A face of β-strands that mixes small hydrophobic side chains with hydroxyls and charges of both signs poses a chemical problem: a binder must cover the nonpolar patches while compensating the polar groups it takes away from water. Here that surface belongs to a hemagglutinin from Enterobacteriaceae, and the binder is a 63-residue minibinder with two helices.

Target sequence: MDKQLQRVKELHSLFDKSNKINHLTIDGRRIEPGSESNRYGTAKVFNSQKLTDKQIHNYAQELAGKNKLKQVSPGVFNAKLGDGSSITLRDVSSSKKVTGARWTVDVRGNPDLKNMAMKYSSVEIKFK

Starting binder: EEEQLRLLQEILQDMNRRFRRDQAQNQQQGQQQGQQDQLRDRARDIALLRQRLLAWARKRRQQ

In silico complex, binder last:
């Protein structure tokens, strides 16, 4: 199975307001959302303290598929996909004090996600 | 290094464009409290990334 497709379908389920499944599975480990994830439909925060930075980077790379995440500055990585969408992995976040997130993954312009219950063109996945 | 700075600028431009689109759509279709908090956080994130770009530009001028 294509891992990129699996990750996009997983995100689709996370941001679908009718879907009660609300976790990630990374390397066989179930990663539960934090309470911050339920405020609105454009960002999810995960209790991922047991994950290494390498595992989180790999998660973002799986979303990017064959398009390698390139470091654009210390702590900021980006991949532009063939459909015009982008994946950004960053350690820069204004919500870091509140969420404790080590990394934020921006998924921008994914056509499968913008037609969901969310009306925004981008979503964020935050890893504690 | 110059390519990295250009790419970061492109990321900032894309984030700002999408922020403006989402902000306008949120005002047109009615606002929910949580959506305003997310938009505010995104604006702050754009500002933080811009500061990182400016720091890189200053470092390059010292060379």
């Amino acid at each position: 199975m294509d891992k990129q497709l699996q990750r996009v379908k997983e995100l689709h389920s996370l941001f679908d307001k009718s879907n009660k499944i609300n976790h990630l599975t990374i390397d066989g480990r179930r990663i539960e959302p934090g309470s911050e994830s339920n405020r609105y439909g454009t960002a999810k925060v995960f209790n991922s303290q047991k994950l290494t930075d390498k595992q989180i980077h790999n998660y973002a790379q799986e979303l990017a598929g064959k398009n390698k995440l390139k470091q654009v500055s210390p702590g900021v990585f980006n991949a532009k996909l063939g459909d015009g969408s982008s994946i950004t992995l960053r350690d820069v976040s204004s919500s870091k004090k509140v969420t404790g997130a080590r990394w934020t993954v921006d998924v921008r312009g994914n056509p499968d996600l913008k037609n969901m219950a969310m009306k925004y063109s981008s979503v964020e996945i935050k890893f504690k | 290094e110059e390519e990295q700075l250009r790419l970061l600028q492109e990321i900032l431009q894309d984030m700002n464009r999408r922020f403006r689109r989402d902000q306008a759509q949120n005002q047109q279709q009615g606002q929910q409290q949580g959506q305003q908090d997310q938009l505010r956080d995104r604006a702050r994130d754009i500002a933080l990334l811009r500061q990182r770009l400016l720091a890189w530009a200053r470092k390059r001028r010292q060379q």

All structures and binding effects here come from computation, not experiment. Each trial modifies the baseline, the best design so far. Target residues are labelled as such, and all others belong to the binder.

## Trial 1: I11V, W56Q

On helix 1, I11 rests against target V72 and N78; on helix 2, W56 covers target S73 and P74. Is the I11V, W56Q variant an improvement over the starting design?

Yes, a large predicted improvement, and it becomes the baseline. V11 keeps the same partners, while Q56 hydrogen-bonds to target S73. Smaller side chains may let the helices seat better, though neither substitution is tested alone.

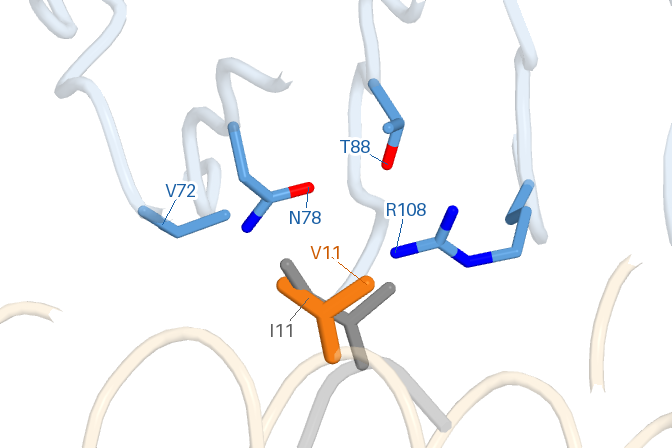
I11V beside target V72, N78, T88 and R108, with the old side chain gray, the new one orange and target residues blue. In every panel, a dashed line is a polar contact in that particular model; the description keeps to bonds found in a majority of the models.

## Trial 2: M15F, G34D

M15 on helix 1 leans on target R108, and G34 on helix 2 grazes target Y40. Is the M15F, G34D variant a stronger binder than the baseline?

No, it is predicted to be weaker. F15 adds contact with target T88 and D106, and D34 stays peripheral. Elsewhere, hydrogen bonds to target Y120 and the backbone of target S121 disappear, perhaps outweighing the extra packing.

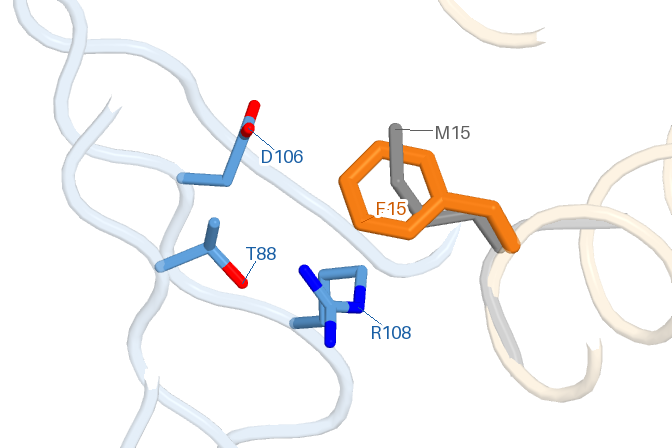
M15F beside target T88, D106 and R108.

## Trial 3: R18Y, D45E

R18 on helix 1 touches target S121 and the like-charged target R108. D45 on helix 2 forms a salt bridge with target R90 and hydrogen-bonds to target S94. True or false: R18Y with D45E changes binding very little.

False; predicted binding deteriorates. Y18 removes the repulsion and reaches target G109. E45 keeps the bridge but loses the backbone bond to target S94 and approaches acidic target D106, suggesting that glutamate is too long here.

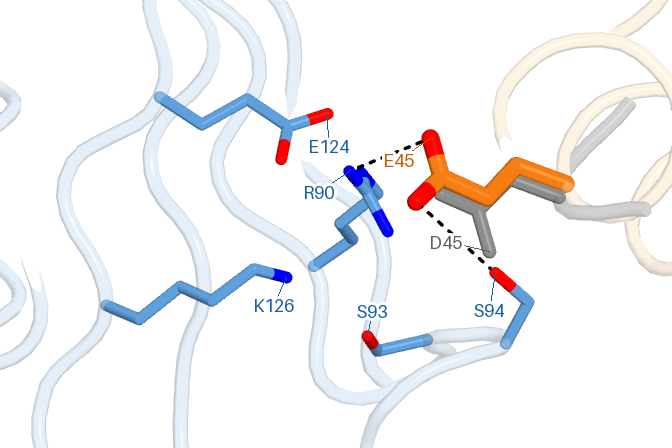
D45E beside target R90, S94 and E124.

## Trial 4: L7E, D22W

Along helix 1, L7 contacts target K70 and V72, while D22 touches target Y120 and hydrogen-bonds to target S121. How is binding affected by L7E and D22W?

Negatively, in the prediction. E7 pairs with target K70, and W22 shifts to target T42 and M118. These contacts probably fail to repay the lost bonds to target S121.

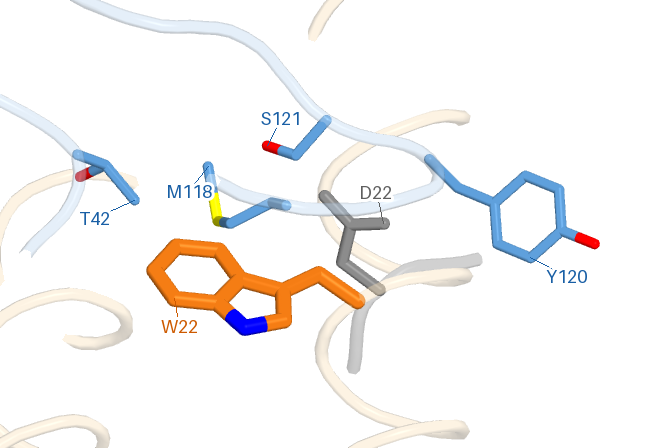
D22W among target T42, M118, Y120 and S121.

## Trial 5: Q4F, M15F, D41Q, R44E

Q4 lies against target Q71 and V72, and M15 against target R108. On helix 2, D41 hydrogen-bonds to target Y40 and S94, and R44 touches the latter. Would adopting Q4F, M15F, D41Q and R44E improve the binder?

No, a large setback is predicted. F4 and E44 keep the old partners and F15 spreads further, but Q41 loses the bond to target Y40. No single cause stands out.

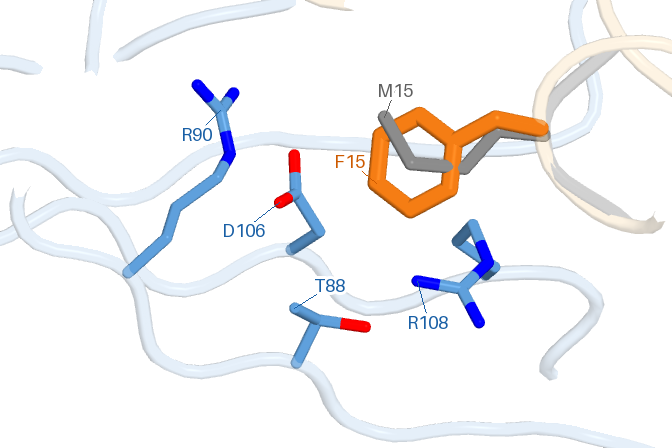
M15F beside target T88, R90, D106 and R108.

## Trial 6: L7W, L8F, R21F, D45N

L7 and L8 sit on target V72, R21 skims target S121, and D45 pairs with target R90. What happens to binding if L7W, L8F, R21F and D45N are introduced?

Predicted binding decreases sharply. W7 and F8 still cover target V72, while F21 finds no lasting partner. Neutral N45 hydrogen-bonds to target R90 and S94 but cannot form a salt bridge, a likely part of the cost.

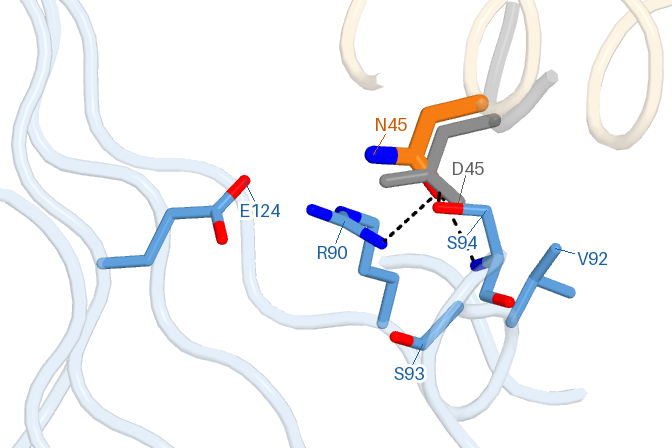
D45N beside target R90, S94 and E124.

## Trial 7: L7M, M15K

L7 meets target K70 and V72, and M15 meets target R108. Is the L7M, M15K variant an improvement over the baseline?

No, it is a large predicted step backward. Its placement on the target is too uncertain to assign contacts. Repulsion between K15 and target R108 is one plausible cause.

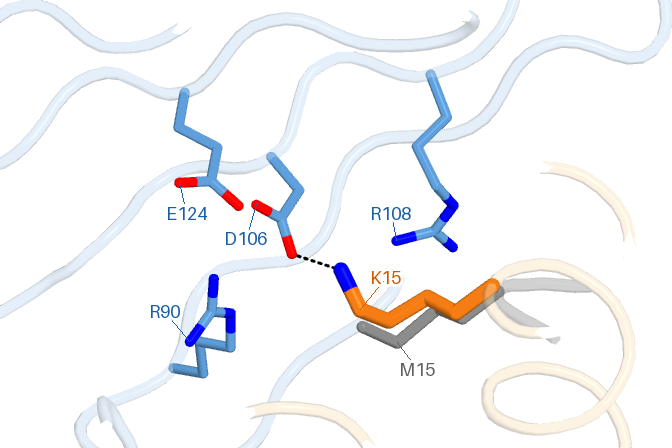
M15K with target R90, D106, R108 and E124.

## Trial 8: D22I, G34L, Q38L, R52L

D22 hydrogen-bonds to target S121 and Q38 to target T42, while G34 brushes target Y40. R52 bonds to the backbone of target P74 and pairs with target D91. Is the D22I, G34L, Q38L, R52L variant a stronger binder?

No, it is predicted to be far weaker, and no reliable binding arrangement emerges. Hydrocarbon side chains cannot make those polar bonds, and losing them together may leave too little to orient the binder.

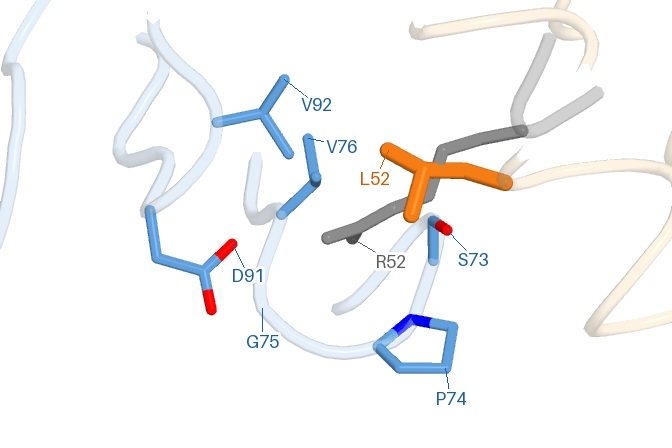
R52L, overlaid on the earlier design's pose, near target S73, P74, D91 and V92.

## Trial 9: D22M, D37S

D22 engages target Y120 and S121, and D37 on helix 2 forms a salt bridge with target R39. True or false: D22M with D37S leaves binding nearly unchanged.

False; modelled binding deteriorates. M22 touches only target T42, and S37 has no stable partner. Losing either aspartate's polar contacts could explain the decline.

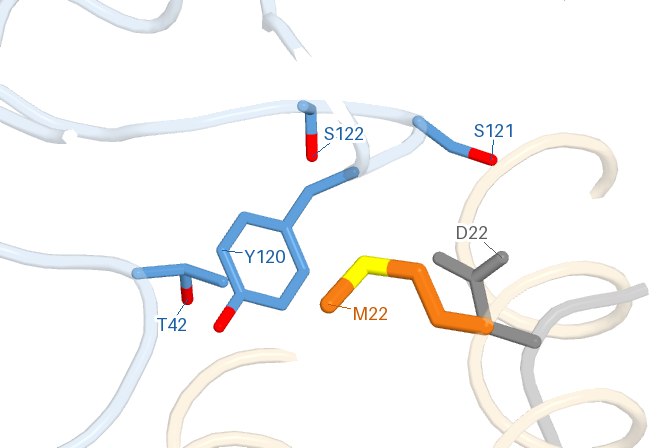
D22M among target T42, Y120, S121 and S122.

## Trial 10: L7D, R18S, D37F, L49Y

L7 contacts target K70 and V72, R18 crowds target R108, D37 pairs with target R39, and L49 covers target V76 and V92. How do L7D, R18S, D37F and L49Y affect binding?

Very negatively, by prediction. D7 bridges to target K70 and S18 bonds to target S121, but F37 disengages and Y49 trades target V92 for target R90. Lost charge pairing at 37 and poorer hydrophobic fit may dominate.

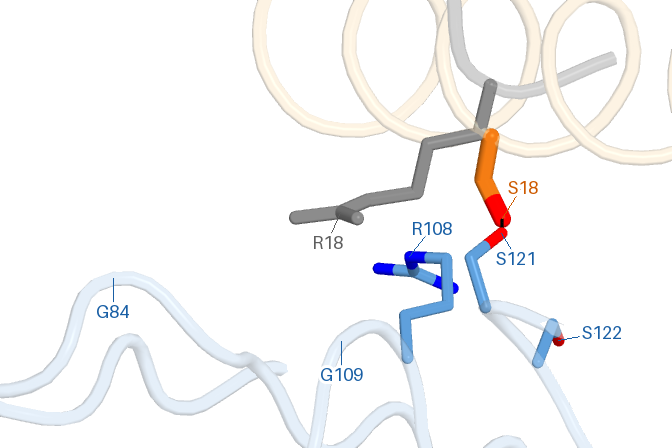
R18S beside target R108, G109 and S121.

## Trial 11: R18E, Q35T

R18 still neighbors target R108, and Q35 on helix 2 rests on target Y120. Would switching to the R18E, Q35T variant improve the binder?

No, a setback is predicted. E18 gains a salt bridge to target R108, but D14 switches from that arginine to target K80, and T35 loses contact. The new bridge may merely replace an existing one.

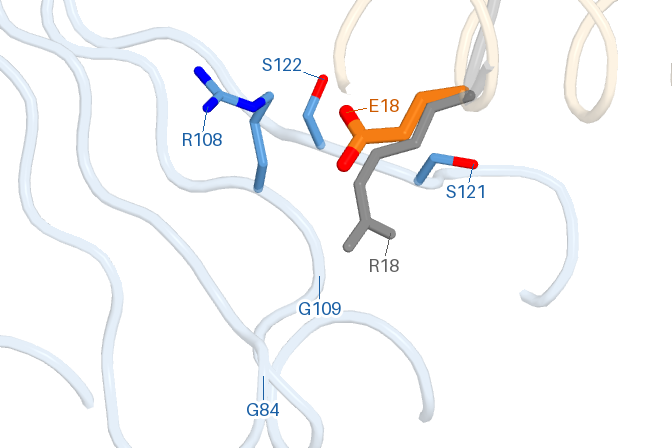
R18E beside target R108, G109 and S121.

## Trial 12: R18S, G34D

R18 lies against target R108 and S121, while G34 hardly reaches target Y40. What happens to binding with R18S and G34D?

Predicted binding increases, and both substitutions enter the baseline. S18 hydrogen-bonds to target S121 and touches target R108 without repelling it; D34 only skirts the loop at target N38 to Y40. Relief of repulsion is a plausible reason, although each substitution has also appeared in a losing combination.

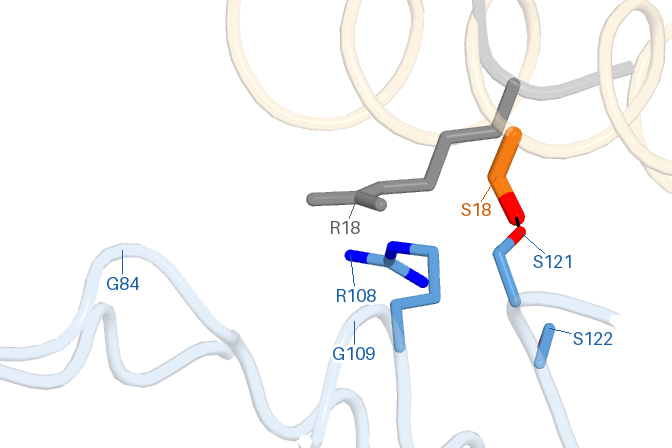
R18S beside target R108, S121 and S122.

## Trial 13: M15F, A57I

M15 touches target R108, whereas A57, late in helix 2, has no lasting target contact. Is the M15F, A57I variant an improvement over the new baseline?

No, it is a predicted step backward. F15 again adds target T88 and D106, and I57 remains unengaged. Nearby on helix 1, D14 loses target S86 and R108 while gaining target K80, but the contacts do not clearly explain the result.

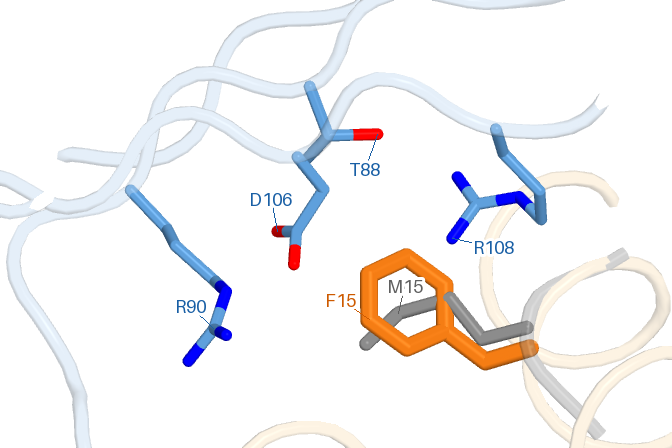
M15F among target T88, R90, D106 and R108.

## Trial 14: M15F, N26A, R44G, R52L

M15 rests on target R108 and R44 on target S94. N26 hydrogen-bonds to target Y120, and R52 to target S73 and P74. Is the M15F, N26A, R44G, R52L variant a stronger binder?

Yes, it is predicted to be stronger, and it becomes the baseline. F15 now reaches target R90 as well as target T88, D106 and R108, while the other new residues make little or no contact. Aromatic rings pack well against arginines, and the accompanying substitutions may let this ring settle. Given the earlier M15F results, it cannot take the credit alone.

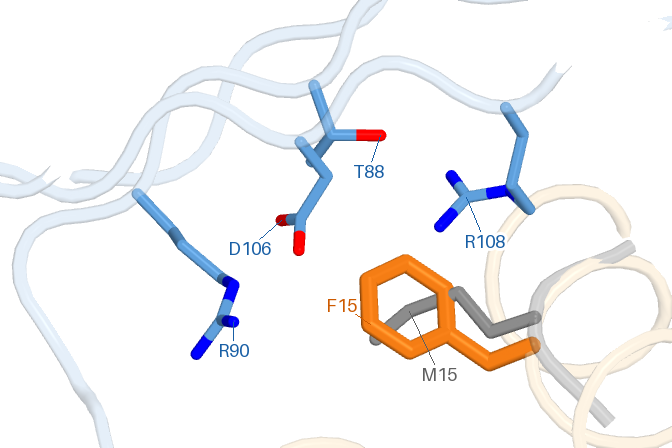
M15F with target T88, R90, D106 and R108.

## Trial 15: R21L, R42I

R21 grazes target S121, while R42 on helix 2 hydrogen-bonds to target S122 and pairs with target E124. True or false: R21L with R42I changes binding very little.

False; computed binding deteriorates. L21 is unengaged, and I42 touches only target K119. Isoleucine lacks arginine's charge and hydrogen-bond donors, which probably explains the loss.

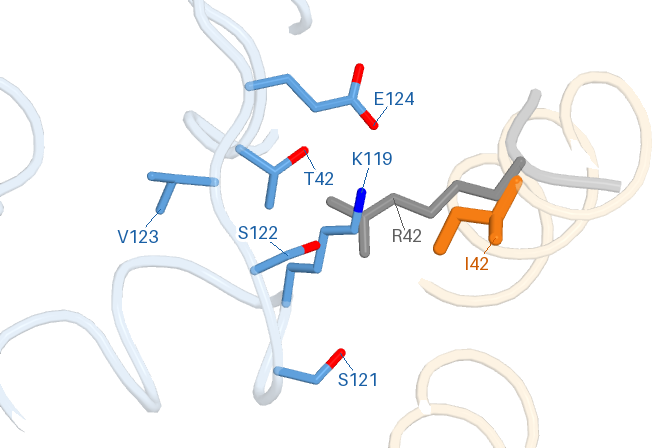
R42I near target K119, S122 and E124.

## Trial 16: Q13R, K59R

Neither Q13 on helix 1 nor K59 on helix 2 holds a target contact. How is binding affected by Q13R and K59R?

Hardly at all, in the prediction, so the baseline stays. R13 remains free and R59 just brushes target P74, consistent with positions outside the main interface.

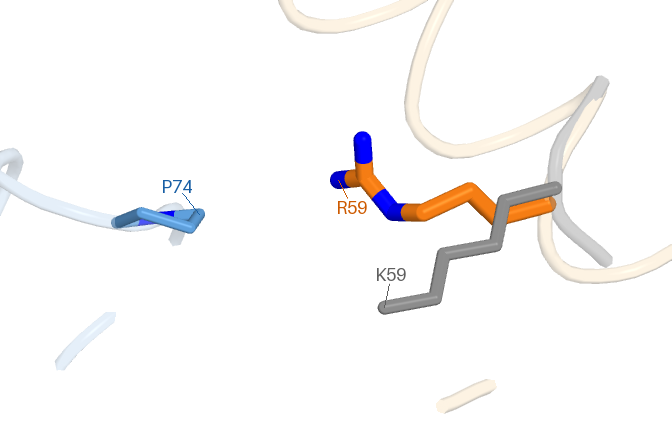
K59R near target P74.

## Trial 17: Q13R, Q25R

Like Q13, Q25 near the end of helix 1 has no persistent partner. Would adopting Q13R and Q25R improve the binder?

No, the predicted change is lateral, and neither is kept. R13 stays unengaged, while R25 hydrogen-bonds to the backbone of target M118 and K119. Such bonds at the rim may gain little over bonds to water.

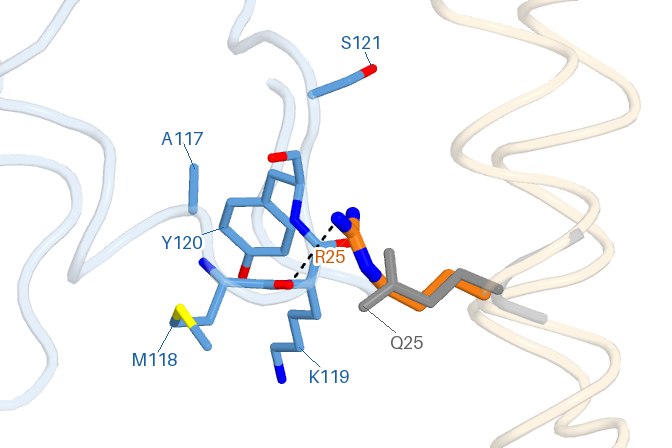
Q25R beside target M118, K119 and Y120.

## Trial 18: F15L, D22H, D45P, L49A

F15 covers the patch around target R108, D22 bonds to target S121, D45 holds target R90 and S94, and L49 touches target V76. What happens to binding with F15L, D22H, D45P and L49A?

Predicted binding decreases steeply, and the binder cannot be placed with confidence. Proline removes the carboxylate at 45 and may distort helix 2, though the other substitutions could contribute.

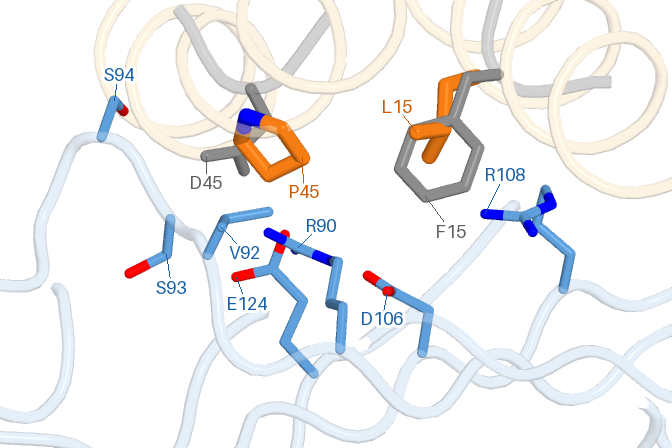
D45P and F15L, overlaid on the earlier design's pose, near target R90, S94, D106 and R108.

## What this target wants

The best design comes from trial 14 and is predicted to bind far better than the start. It carries I11V, M15F, R18S, N26A, G34D, R44G, R52L and W56Q.

Final binder: EEEQLRLLQEVLQDFNRSFRRDQAQAQQQGQQQDQQDQLRDRAGDIALLRQLLLAQARKRRQQ

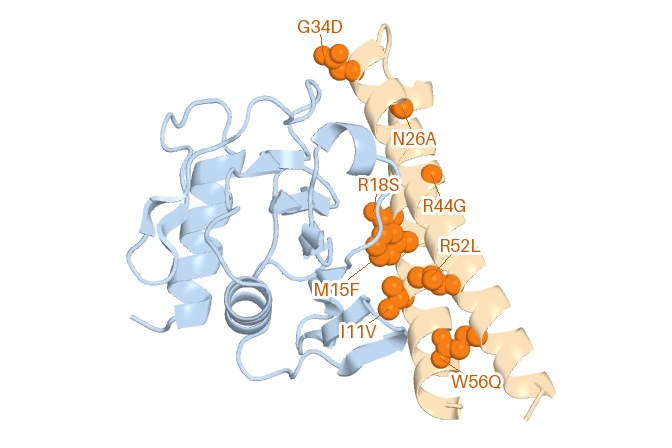
The final complex, with the target pale blue, the binder pale orange and side chains that differ from the start as orange spheres.

Because substitutions always come in groups, preferences at single positions are inferences. On helix 1, the predictions favor aliphatic side chains at 7, 8 and 11 around target V72, with a small, neutral serine at 18 and aspartate at 22 bonding to target S121. Phenylalanine at 15 is favored only in the combination where it also reaches target R90.

On helix 2, they favor arginine at 42 for target S122 and E124, aspartate at 45 for target R90 and S94, and leucine at 49 on target V76. L48, never varied, covers target V92. The predictions argue against hydrophobic replacements at 22 or 42, acids at 7, lysine at 15, and lengthening or neutralizing D45. Extra arginines at the rim bring no predicted gain.